The target is a DUF1878 family protein from Bacillaceae.

Target sequence: MDSLEKRLATLEYYHTLMLQMIEPNRFPFYHLVMERGLTREEIEELYAICDELTYLHEEQKAQGLVIFTDLLTQFAGQLNEKLEIVETVQALSKQGLYKSLMNDFIALM

The binder is a nanobody (VHH), with this starting sequence: QLQLVESGGGLVQAGGSMRLSCAASRNIDQTRAGWHRQAPGKQRELVAKIFGTYIKYADSVKGRFTISRDNTKNTVYLQMNSLKVEDTAVYYCAALDIYNDERYWGQGTQVTVSS

The site centres on a target helix carrying L72, A76 and G77, the following loop with acidic E81 and E84, and nonpolar I85 and V86 in the next helix. Residues are numbered sequentially along each chain, not by an antibody scheme. All structures and outcomes here come from computation rather than experiment. Each variant is built on, and compared with, the best design so far, called the template.

Binder Y99, in CDR3, rests against target L72 and L108. What does Y99D do?

Prediction: The modelled interaction gets much weaker, and no reliable binding pose emerges. A short, charged side chain is probably a poor substitute for a ring lying against leucines. The starting design remains the template.

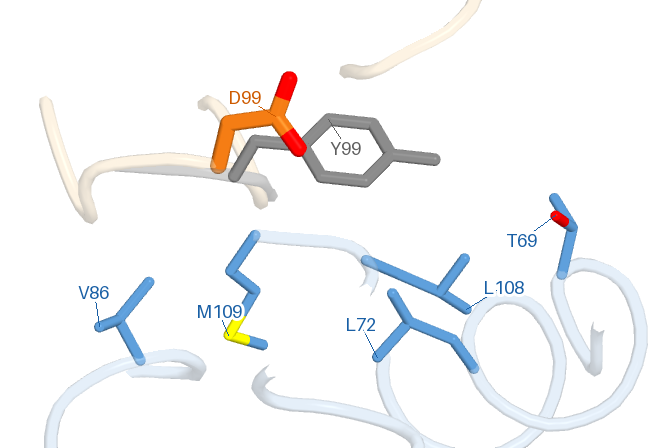
Y99D near target T69, L72, V86, L108 and M109, with the old side chain gray, the new one orange and target residues blue. Dashes in these pictures mark polar contacts in a single prediction; a bond that most other predictions lack is treated as absent in the text.

Binder T31, in CDR1, has no consistent target contact, while I98, in CDR3, touches target A76 and I85. How does T31F+I98V fare?

Prediction: The pair is predicted to boost binding and becomes the template. V98 keeps the same partners with a smaller side chain, and F31 also lacks a consistent contact. The contacts do not explain the gain, and neither replacement can be credited alone.

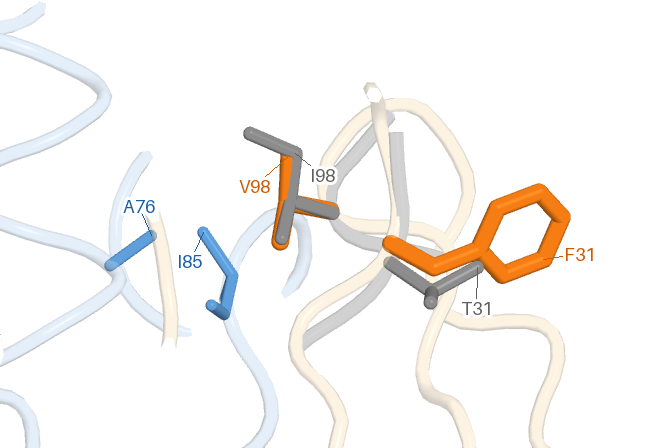
I98V and T31F, shown with target A76 and I85.

Binder K49, in CDR2, hydrogen-bonds to the backbone of target L79 and forms a salt bridge with E81. What follows from K49T?

Prediction: The modelled interaction gets stronger, and T49 is carried forward. Threonine only grazes E81, but binder K56 now bonds to the L79 backbone, and binder Y54 gains contact with target T73. The shorter side chain may let its neighbours settle more favorably.

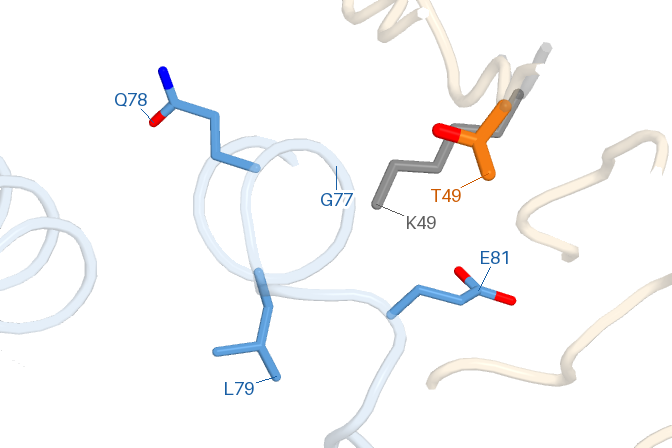
K49T beside target G77, Q78, L79 and E81.

Binder R32, in CDR1, hydrogen-bonds to the backbone of target A76 and pairs with the charge of E81. What is the effect of R32L?

Prediction: It is expected to diminish binding greatly, leaving no dependable pose, and is not kept. Leucine's side chain offers neither a hydrogen-bond donor nor a charge, which likely accounts for the loss.

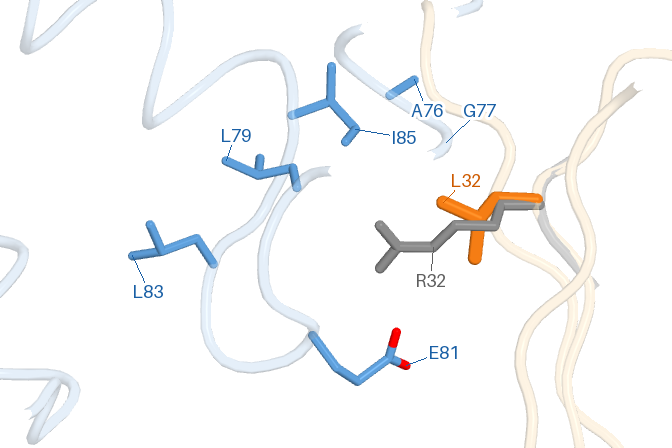
R32L laid onto the template's pose, with target A76, G77, L79, E81, L83 and I85.

Binder L96, in CDR3, lies against target I85. What happens with L96Y?

Prediction: The modelled interaction gets far weaker, so L96 stays. Tyrosine touches target E84 and I85 and hydrogen-bonds to the I85 backbone, but binder Y54 loses its packing against target Q78, as does binder D101 against I85. The larger ring may disturb the surrounding fit more than its new contacts repay.

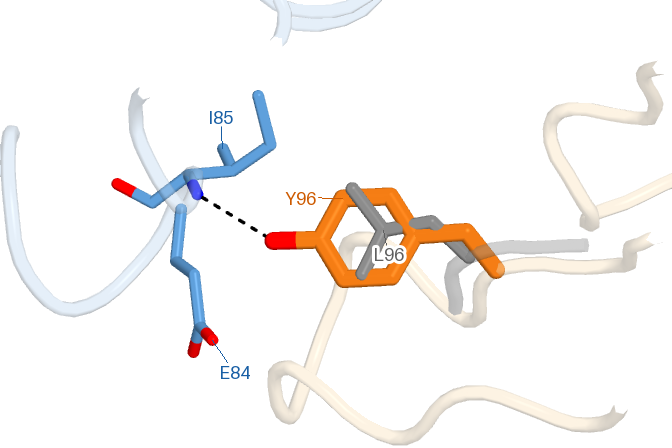
L96Y next to target E84 and I85.

Binder D101, in CDR3, touches target E84, I85 and V86 and hydrogen-bonds to the backbone of I85, V86 and E87, with its negative charge near that of E84. How does D101F compare?

Prediction: It is predicted to boost binding and joins the template. The pose shifts, and F101 nestles among target L72, A76, I85, V86 and M109. Binder K56 gains a salt bridge to target E45, while binder R32 and V98 reach target G77 and T73, respectively. Binder F51 loses target A76, and binder Y54 loses T73 and Q74. Covering a nonpolar patch and removing charge repulsion plausibly outweigh the lost hydrogen bonds.

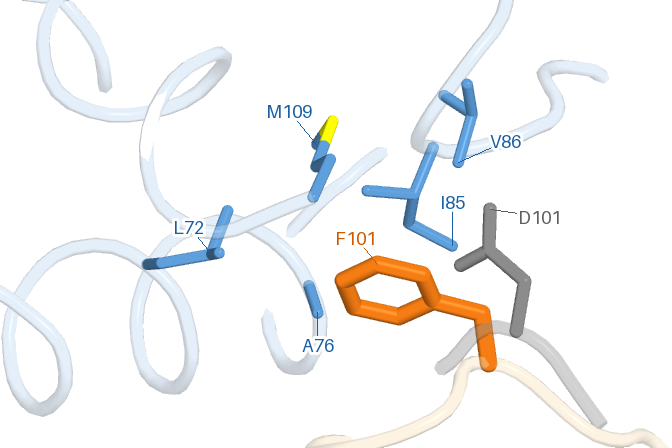
D101F with the old binder laid onto the new pose, among target L72, A76, I85, V86 and M109.

Binder R32 now bonds to the backbone of target A76 and L79 and touches G77, while Y54, in CDR2, leans on target Q78. What does R32Q+Y54S do?

Prediction: The modelled interaction weakens sharply, and the nanobody cannot be placed with confidence. Both side chains get shorter and may miss their partners, but this variant alone cannot apportion the loss. The template is unchanged.

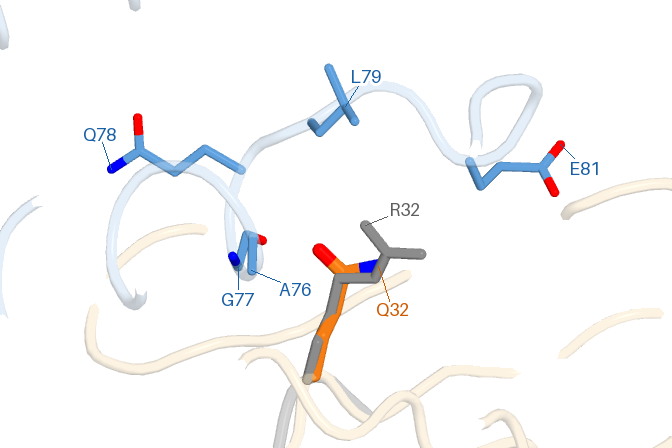
R32Q laid onto the template's pose, with target A76, G77, Q78, L79 and E81.

Binder F101 covers target L72, A76, I85, V86 and M109. What comes of F101M?

Prediction: It is predicted to diminish binding severely, with no trustworthy pose, so F101 stays. Methionine is also nonpolar, but its flexible chain probably cannot stand in for a broad, rigid ring.

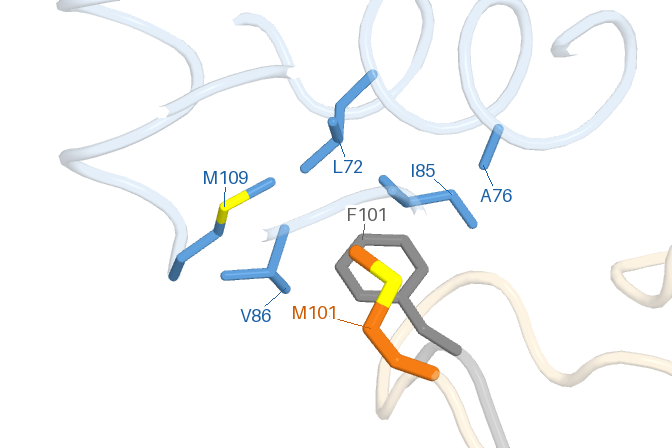
F101M among target L72, A76, I85, V86 and M109.

Binder Y54 sits against target Q78. How does Y54E fare?

Prediction: The modelled interaction gets weaker, and Y54 is retained. E54 hardly reaches Q78, and binder K56 trades its salt bridge with target E45 for a hydrogen bond to the Q78 backbone. Losing the ring's packing and that charge pair may both contribute.

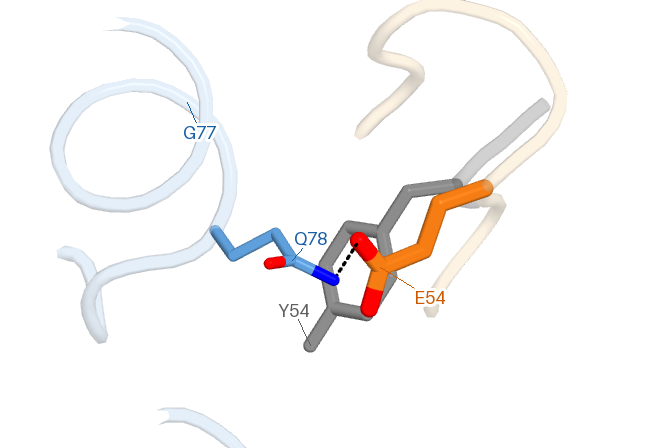
Y54E beside target G77 and Q78.

Binder R32 holds the target backbone at A76 and L79, and binder F101 occupies the nonpolar patch. What about R32V+F101N?

Prediction: The pair is expected to diminish binding greatly, yields no reliable pose and is set aside. Valine removes hydrogen-bond donors and asparagine puts a small polar group where the ring was; either or both could be responsible.

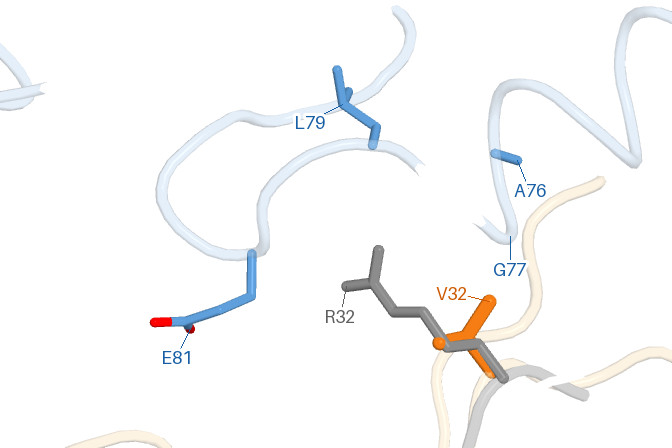
R32V laid onto the template's pose, with target A76, G77, L79 and E81.

Binder Y54 touches target Q78, and R103, in CDR3, forms a salt bridge with target E84. What results from Y54S+R103N?

Prediction: The modelled interaction gets weaker, so the template stands. Neither new residue keeps a lasting target contact, though binder K56 gains a hydrogen bond to the Q78 backbone. Lost packing and lost charge pairing are plausible causes that cannot be separated here.

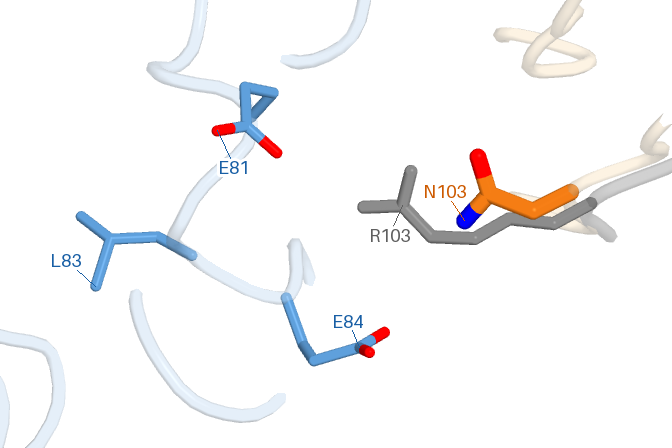
R103N near target E81, L83 and E84.

Binder F51, in CDR2, lies over target G77, and binder F101 meets target L72, A76, I85, V86 and M109. What does F51Y+F101W change?

Prediction: Modelled binding is about the same, and the template is kept. Y51 still covers G77, and W101 contacts the same patch except for A76. Both positions seem to accept another aromatic ring, at least in combination.

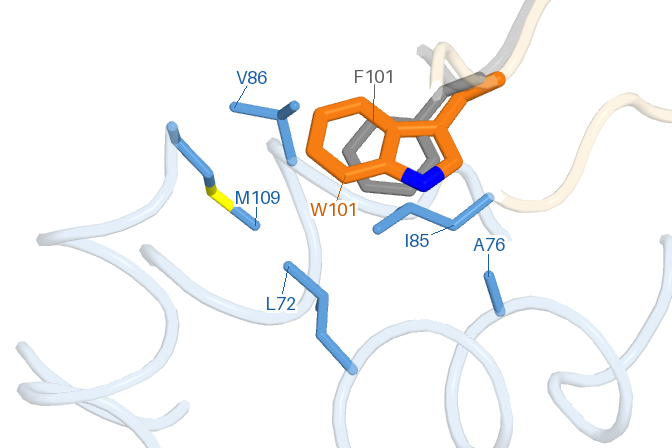
F101W among target L72, A76, I85, V86 and M109.

With binder F51 resting on target G77, what does F51Y do alone?

Prediction: The modelled interaction is essentially unchanged, and F51 stays. Tyrosine makes the same G77 contact, suggesting that the ring does the work and the hydroxyl adds little.

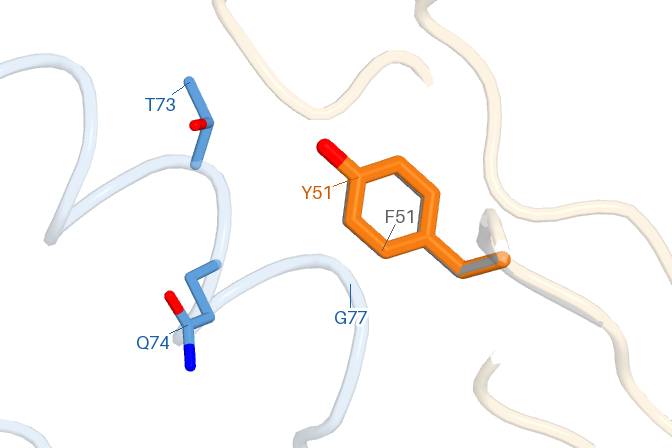
F51Y beside target T73, Q74 and G77.

Binder F101 spans the target patch of L72, A76, I85, V86 and M109. How does F101V compare?

Prediction: The modelled interaction gets much weaker, with no convincing pose, and the variant is dropped. Valine is probably too small to cover the patch, and it cannot make the backbone hydrogen bonds that aspartate offers here.

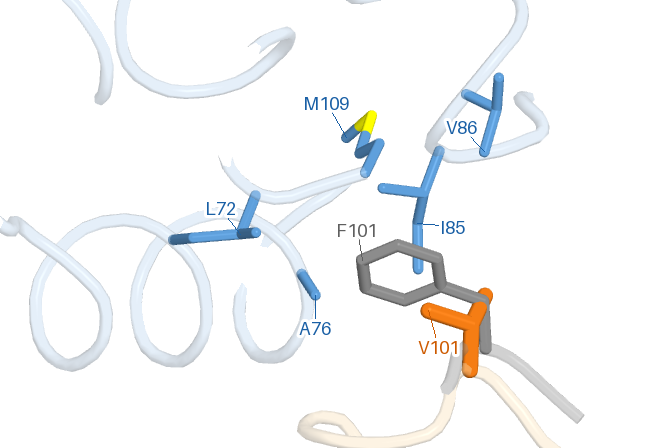
F101V among target L72, A76, I85, V86 and M109.

Binder R32 touches target G77 and bonds to the backbone of A76 and L79. What happens with R32Q by itself?

Prediction: It is predicted to diminish binding drastically, giving no dependable pose even with binder Y54 intact. Glutamine can donate hydrogen bonds, so arginine's reach, positive charge or both likely matter. R32 remains.

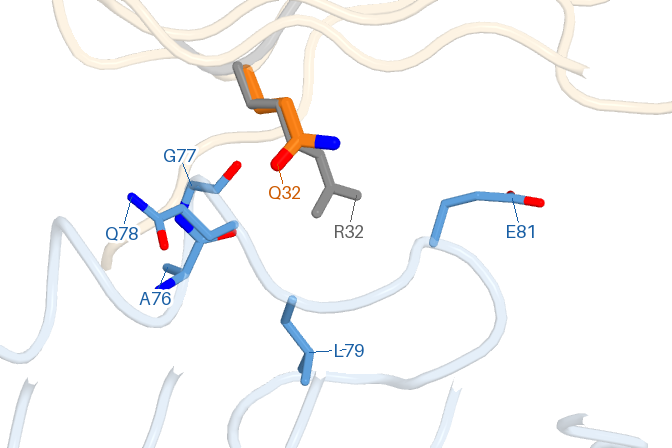
R32Q alone, laid onto the template's pose, with target A76, G77, Q78, L79 and E81.

Binder F51 presents its ring to target G77. What is the effect of F51R?

Prediction: The modelled interaction gets far weaker, and the replacement is not adopted. Arginine only brushes target T73, Q74 and G77. Glycine leaves the helix backbone exposed, a surface that probably suits an aromatic ring better than a flexible, charged chain.

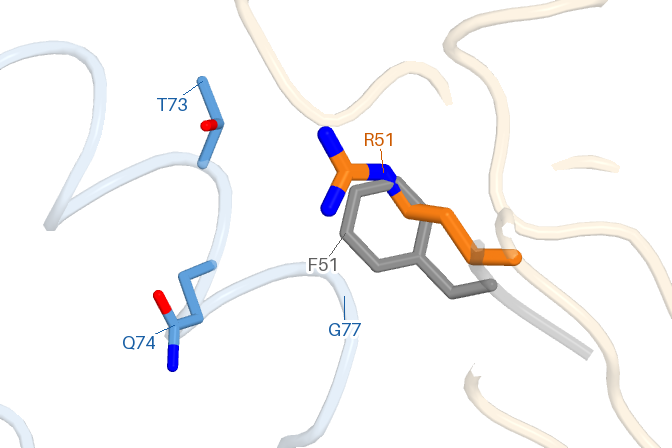
F51R beside target T73, Q74 and G77.

The best design overall carries T31F+K49T+I98V+D101F. It is predicted to bind far better than the starting design, with a confidently modelled interface.

Final sequence: QLQLVESGGGLVQAGGSMRLSCAASRNIDQFRAGWHRQAPGKQRELVATIFGTYIKYADSVKGRFTISRDNTKNTVYLQMNSLKVEDTAVYYCAALDVYNFERYWGQGTQVTVSS

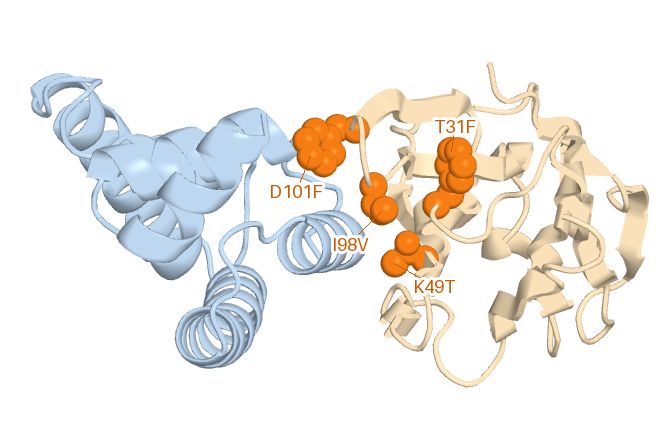
The whole final complex, with the target pale blue, the binder pale orange and side chains that differ from the start as orange spheres.

Against this target, the predictions favor arginine at binder position 32, reaching the backbone of target A76 and L79, and a large aromatic at binder position 101, covering target L72, A76, I85, V86 and M109. Phenylalanine serves there, and tryptophan does about as well alongside F51Y. They also favor rings along the target helix: phenylalanine or tyrosine at binder position 51 over G77, tyrosine at 54 against Q78, and tyrosine at 99, which meets T69 and T73 in the final pose.

Around these, the preferred binder has a short threonine at 49, leucine at 96 against target I85, and arginine at 103 opposite target E84, although R103, like F31 and V98, is tested only in a paired variant. The predictions argue against shorter, uncharged residues at 32, methionine or valine at 101, tyrosine at 96, and charged side chains in place of the rings at 51, 54, 99 and 101.